# Minibinder mutations against Acinetobacter DOPA 4,5-dioxygenase

The target was DOPA 4,5-dioxygenase from Acinetobacter, possibly a single domain of it.

Target sequence: MNSRCQSMQYHAHIFFDLEDEQEIICLREHLLHIFPKRIFVGRLLNRAVGPLPKPMFQLEYENVDADYVHQMLSQECLGFSVLIHPILDHEIEAHTTYATWLGVPLELYLDKL

Starting binder: QLPLLSYKELKAQLEYLEKLVKRIKNKEVKAEYERKLRAAGYALALAEDQGSERGHRRANATIFRTIREAKEAIAAGQ

Computed backbone of the complex, before any changes:
């Protein structure tokens, strides 16, 4: 068993359009309620940042929780695009080769990485 | 062991790193460190905007390491 893989950390970015902000606020509050504190739920960003092309909020979690988080996101985030990726030194590979999308994949601003 | 700088201090370290990268002569090495500079800047901005304590510590470590590596490249004549 590779202990480095088990200590791997992830980001998941839940993207939204500003017209859906109230729905996303409710979703974020729901995720805060159901996830243990070790699963970080970030603040809403109502703008693009770096490679992320749309408003979003993020989760941060470790590999031990990945199956649980990914299953909950697939159930709770229907209708939203979700980018899931490991946190790696090479950000382009993290956001492409090692990334998974739920919902409709978005075009990222990879030149920002 | 490694001090944790504030976001303001880390932004100043990124400015210092940018100056180091400008001193790298080798085009391929310089391009690599330009990418590392962008990645570090994104990581720091994201951590601050999201309020992530772990992201803050991770960005801090990455910035210190990248500065050290850039200095080593310059010293090696890159």
């Amino acid at each position: 068993m590779n202990s480095r893989c088990q200590s791997m950390q992830y980001h998941a970015h839940i993207f939204f359009d500003l017209e859906d902000e109230q729905e996303i606020i409710c979703l974020r509050e729901h995720l805060l309620h159901i996830f243990p504190k070790r699963i970080f739920v970030g603040r809403l960003l109502n703008r693009a940042v770096g490679p992320l092309p749309k408003p979003m909020f993020q989760l941060e979690y470790e590999n031990v929780d990945a199956d649980y988080v990914h299953q909950m996101l697939s159930q709770e985030c229907l209708g939203f695009s979700v980018l899931i990726h490991p946190i790696l030194d090479h950000e382009i590979e993290a956001h492409t080769t090692y990334a998974t999308w739920l919902g409709v994949p978005l075009e990222l601003y990879l030149d920002k990485l | 062991q490694l001090p944790l700088l504030s976001y303001k201090e880390l932004k100043a370290q990124l400015e210092y790193l940018e100056k180091l990268v400008k001193r790298i002569k080798n085009k391929e090495v310089k391009a690599e460190y330009e990418r590392k500079l962008r990645a570090a800047g994104y990581a720091l901005a994201l951590a601050e905007d999201q309020g992530s304590e772990r992201g803050h510590r991770r960005a801090n470590a990455t910035i210190f390491r990248t500065i050290r590596e850039a200095k080593e490249a310059i010293a090696a004549g890159q």

All structures, and every verdict on whether a mutation strengthened, weakened or maintained binding, came from computation rather than measurement.

## The end of binder helix 2

The binder mutant Glu48→Lys/Asp49→His was predicted to bind far worse than the starting design. Both original residues had hydrogen-bonded through their backbones to target Arg43, and Asp49 had also touched target Leu45 and formed a salt bridge with Arg47. Removing two negative charges and adding a positive one near these arginines may have been unfavorable, but the mutant could not be placed reliably on the target.

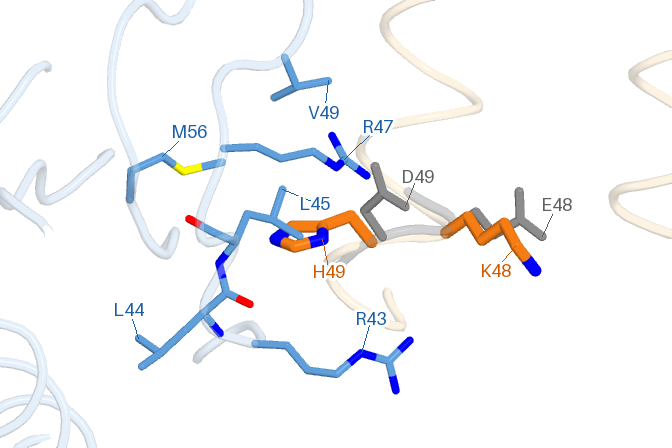
Glu48→Lys/Asp49→His overlaid on the earlier pose near target Arg43, Leu45 and Arg47, with old side chains gray, new ones orange and target residues blue. Throughout, dashed lines are the polar contacts of just the one model drawn; the description keeps to bonds found in a majority of the models.

Gln50→Thr came out ahead in the prediction and became the running best. Glutamine had lain against target Phe40, Gly42 and Gln58, hydrogen-bonding to the backbones of Arg43 and Gln58. Threonine kept contact with Gln58 and made a backbone-to-backbone hydrogen bond with Arg43. The shorter side chain may have let the two main chains pair more readily.

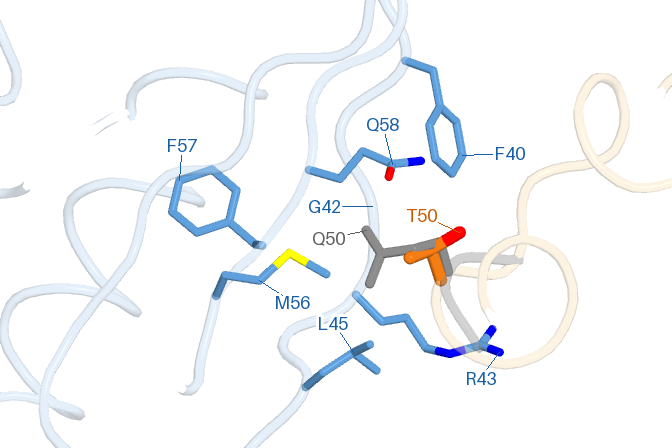
Gln50→Thr with target Phe40, Gly42, Arg43 and Gln58.

## Along helix 2 and into helix 3

Ala39→Tyr was strongly disfavored by the calculation. Like alanine, tyrosine touched target Glu91, but binder Arg38 and Tyr42 lost their hold on target Leu113. New contacts from binder Arg35, including a salt bridge to Glu91, apparently did not compensate. The ring was probably too large to fit without shifting its neighbors.

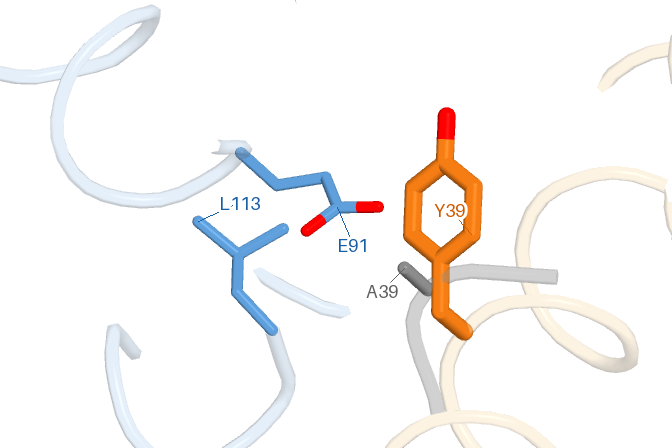
Ala39→Tyr with target Glu91 and Leu113.

Glu28→Lys/Asp49→Leu was predicted to bind better, and both mutations joined Thr50 in the running best. Position 28 made no lasting contact with either side chain. Leu49 gave up the salt bridge to target Arg47, kept the Arg43 backbone hydrogen bond and Leu45 contact, and additionally reached target Val49. Covering these nonpolar residues was a plausible source of the gain, although neither mutation was tested alone.

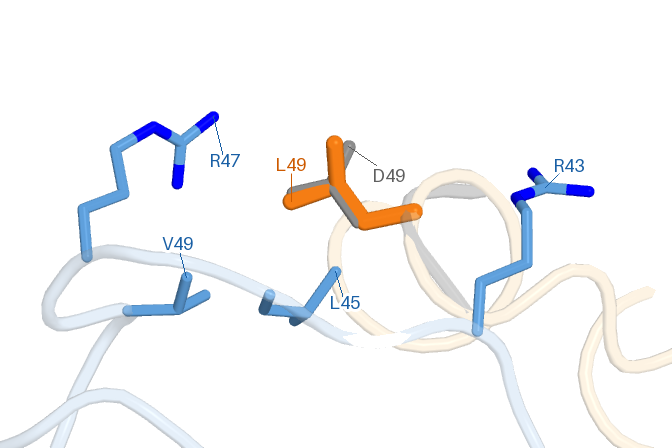
Asp49→Leu with target Arg43, Leu45, Arg47 and Val49.

With Tyr42→His/Arg58→His, the mutant fell far behind in the prediction. Tyr42 had covered target Val49, Gly50, Pro51, Leu52 and Leu113, whereas the smaller, more polar histidine retained only Pro51 and Leu113. Arg58 had hydrogen-bonded to target Gln9 and His11, paired with Glu60 and rested on Ile87; His58 merely grazed Ile87. Either loss could have contributed.

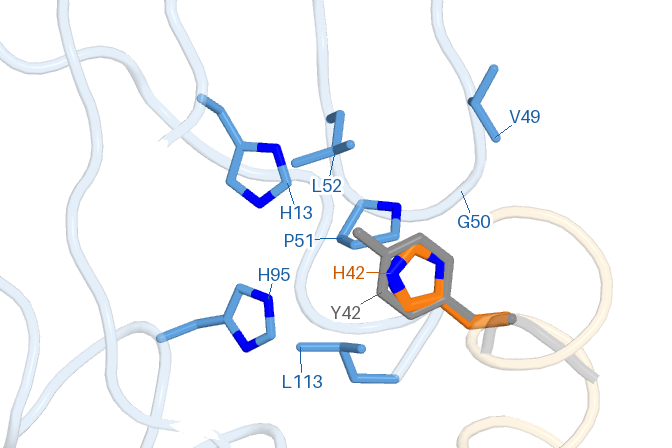
Tyr42→His with target Val49, Gly50, Pro51, Leu52 and Leu113.

Ala39→Val left predicted binding about the same and was not kept. Valine contacted target Glu91 and Leu113, but binder Arg38 no longer lay against Leu113, and binder Leu49 lost target Val49. The position thus seemed to have room for a modestly larger side chain, with gains and losses canceling.

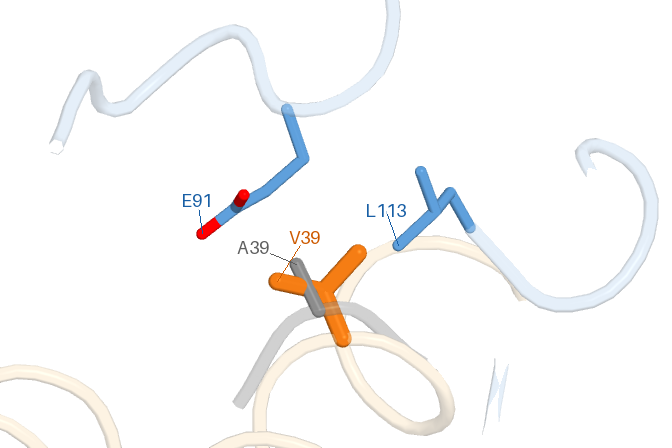
Ala39→Val with target Glu91 and Leu113.

## The loop between helices 2 and 3

Gly51→Pro/Ser52→Ile was expected to hurt binding severely. Ile52 still touched target Phe40 but could not make serine's hydrogen bond to Glu60. Pro51 lost glycine's faint contact with Phe40 and may have constrained the loop. Farther away, binder Tyr42 gained target His95 and lost Gly50, among other rearrangements.

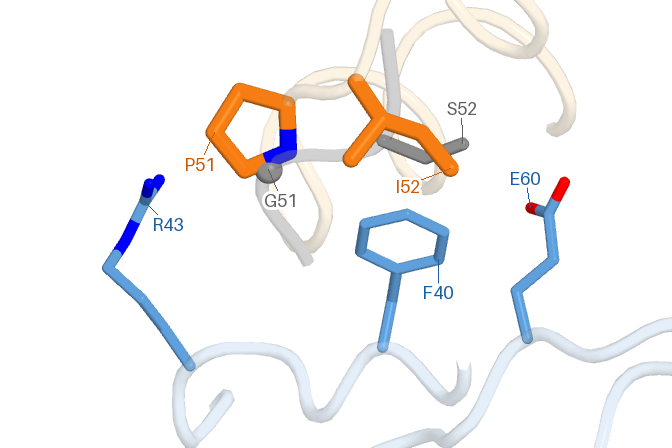
Gly51→Pro/Ser52→Ile with target Phe40, Arg43 and Glu60, the earlier binder overlaid on the new pose.

Ser52→Phe on its own was also predicted to bind far worse. The ring spread over target Phe40, Val41, Gly42, Gln58 and Glu60, but the hydrogen bond to Glu60 disappeared. So did the backbone pairing of binder Thr50 with target Arg43 and the contact of binder Tyr42 with target Leu52. Broader coverage appeared to be a poor exchange for these interactions.

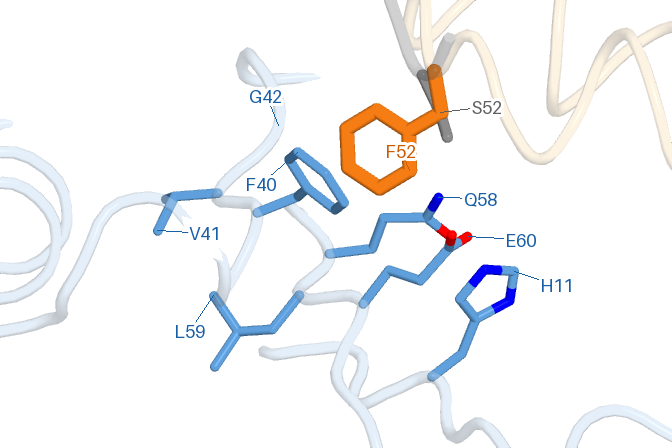
Ser52→Phe with target Phe40, Val41, Gly42, Gln58 and Glu60.

## The helix 2 flank and the N-terminus

The calculation was essentially indifferent to Ala43→Ser. Neither side chain engaged the target consistently, so the added hydroxyl had no evident partner there, and alanine stayed.

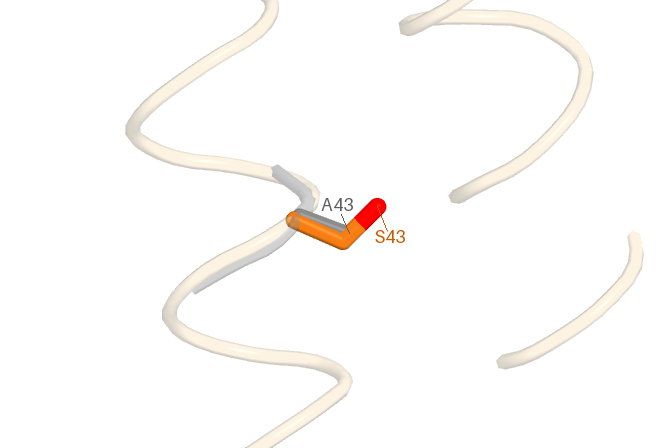
Ala43→Ser, with no target residue close enough to draw.

Ala43→Ser/Ala45→Glu came out roughly level with the running best in the prediction and was set aside. Ser43 again made no stable contact. Glu45, unlike alanine, reached the target, forming a salt bridge with Arg47 and touching Val49. An exposed ion pair may gain little over the same charges in water.

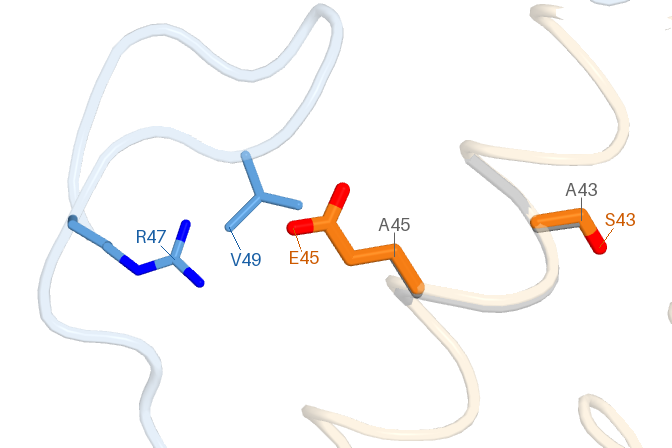
Ala43→Ser/Ala45→Glu with target Arg47 and Val49.

Leu2→Asn was expected neither to help nor to hurt and was not adopted. This residue, in the binder's N-terminal loop, had no persistent target contact before or after.

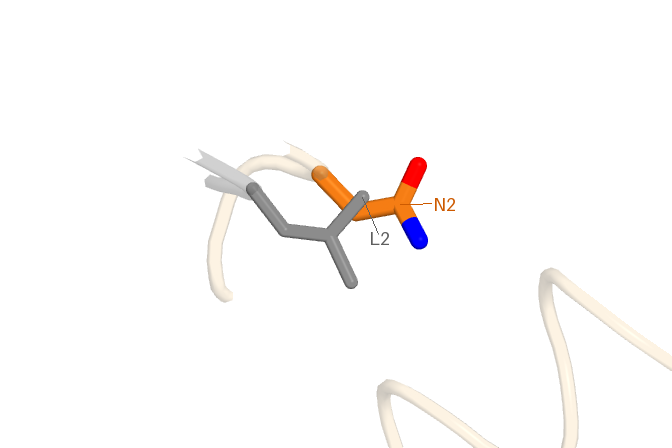
Leu2→Asn, with no target residue within drawing range.

## Charged positions on helices 2 and 3

Arg58→Ala was predicted to bind worse than the running best. Alanine lost the hydrogen bonds to target Gln9 and His11, the salt bridge to Glu60 and the contact with Ile87. This single mutation supported a role for arginine's reach and charge, though it cost less than the double histidine mutant had.

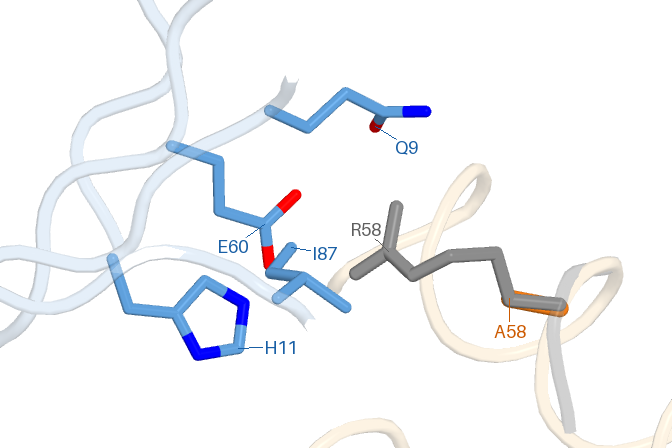
Arg58→Ala with target Gln9, His11, Glu60 and Ile87.

Glu32→Lys made no appreciable difference to predicted binding and was not retained. The charge reversal fell at a helix 2 position where neither residue held a target contact.

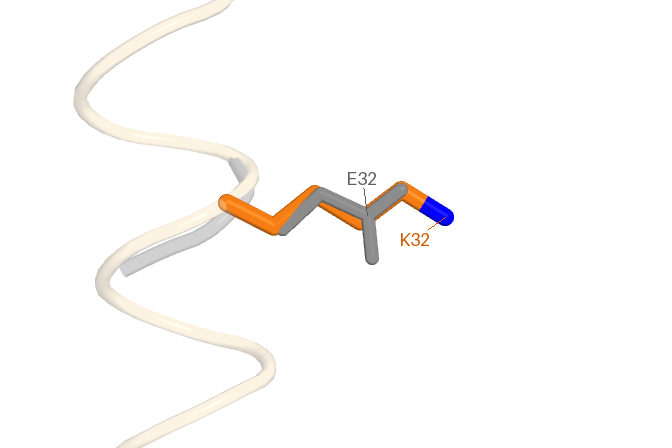
Glu32→Lys, with no target residue near enough to show.

For Arg65→Tyr, the prediction was again about even, and arginine remained. The salt bridge to target Asp89 was lost, and tyrosine formed nothing lasting in its place. That ion pair seemed to matter less than the network around binder Arg58.

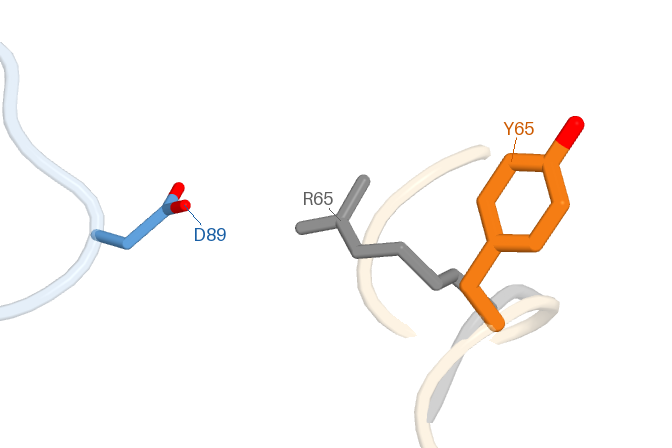
Arg65→Tyr with target Asp89.

## Helix 2 and its adjoining loop

Lys27→Pro/Ala39→Val was neither favored nor disfavored by the calculation and was not carried forward. Position 27, where proline might have disturbed the helix, stayed clear of the target. Val39 repeated its earlier trade, touching target Glu91 and Leu113 while binder Arg38 and Leu49 lost packing against target Leu113 and Val49, respectively.

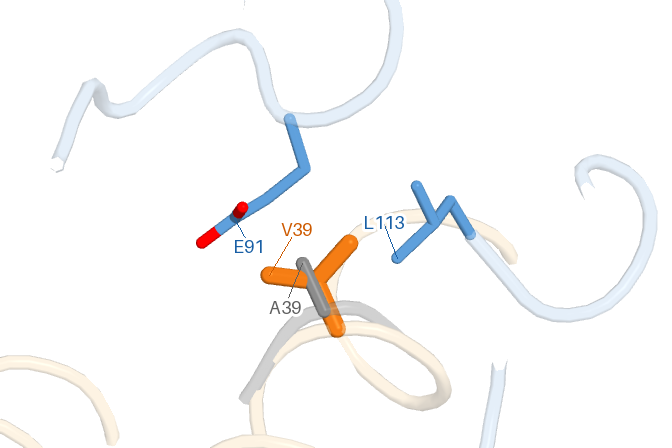
Ala39→Val with target Glu91 and Leu113.

Ser52→Val came out far behind in the prediction. Valine touched target Phe40 and Glu60 without the hydrogen bond, and binder Tyr42 and Leu49 both lost target Val49. Every replacement tried for Ser52 was larger and nonpolar, so the missing hydroxyl, the added bulk or both could have been responsible.

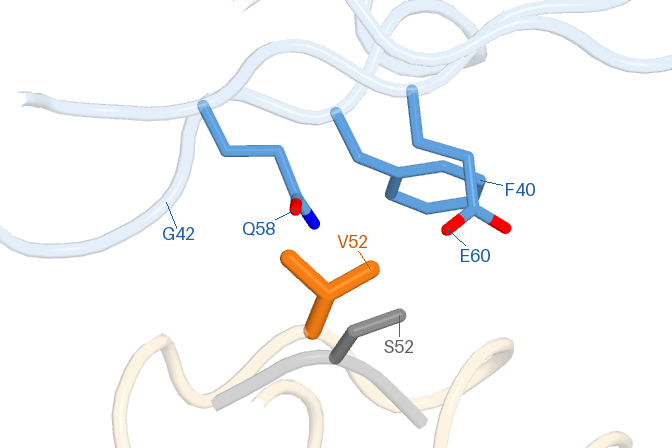
Ser52→Val with target Phe40, Gly42, Gln58 and Glu60.

Glu32→Lys/Gly41→Lys was predicted to bind about as well as the running best, which stood. Neither position formed a steady contact before or after, so the extra positive charge apparently found no partner on the target.

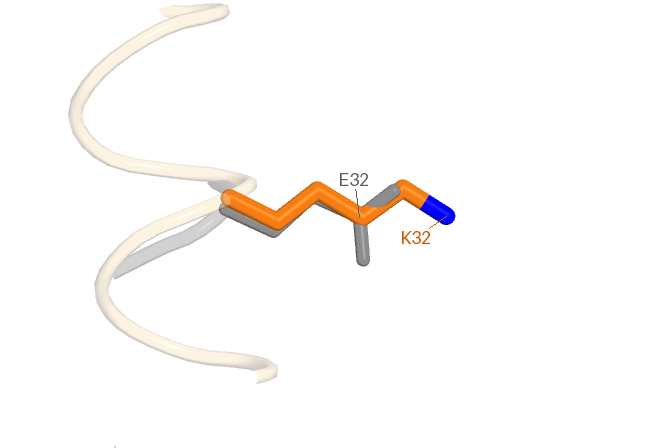
Glu32→Lys, with no target residue nearby to draw.

Leu46→Thr was expected to hurt binding. Leucine had packed against target Gln58, whereas threonine only brushed Val49, Leu52 and Gln58. Binder Tyr42 shifted from target Val49 and Gly50 toward Glu91 and His95, and binder Leu49 also lost target Val49. The larger nonpolar side chain probably helped keep these neighbors seated.

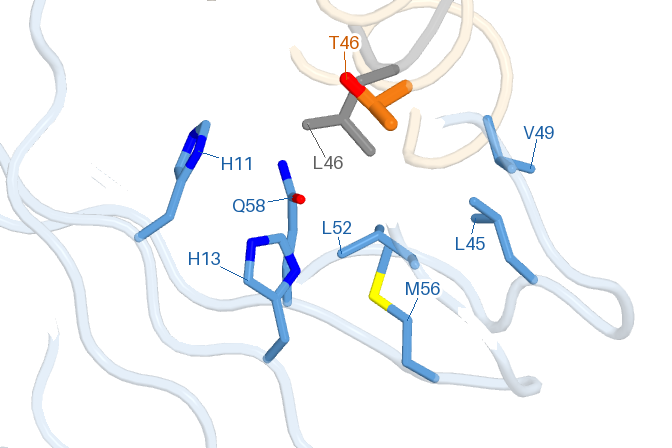
Leu46→Thr with target Val49, Leu52, Met56 and Gln58.

## What the target wants from a binder

The best design overall carried Glu28→Lys/Asp49→Leu/Gln50→Thr. It was predicted to bind far better than the starting design, with a confidently modelled interface.

Final binder: QLPLLSYKELKAQLEYLEKLVKRIKNKKVKAEYERKLRAAGYALALAELTGSERGHRRANATIFRTIREAKEAIAAGQ

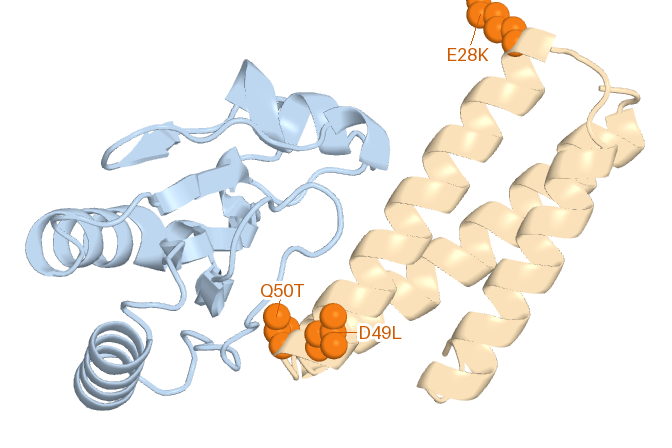
The final complex, with the target pale blue, the binder pale orange and side chains that differ from the start as orange spheres.

The predictions favored nonpolar coverage from binder helix 2: Tyr42 across target Val49 to Leu52 and Leu113, Leu46 against target Gln58, and Leu49 on target Leu45 and Val49. The evidence for Tyr42 and Leu49 came only from double mutants. Binder residues 48 to 50 held target Arg43 through backbone hydrogen bonds, with threonine preferred to glutamine at 50.

Target Glu60 was best served in the calculations by two binder residues: a small hydrogen-bonding serine at 52 and a long, positive arginine at 58 that also reached target Gln9 and His11. Binder Arg35, Arg38 and Arg54 contacted target His90, Leu113 and Glu62, respectively, but were never mutated. Salt bridges to target Arg47 and Asp89 appeared dispensable, and mutations confined to positions without target contacts changed little.

The predictions argued against a bulky ring at binder position 39, larger nonpolar residues at 52, and shorter side chains at 46 or 58. They also disfavored lysine at 48 combined with histidine at 49, and histidines at both 42 and 58.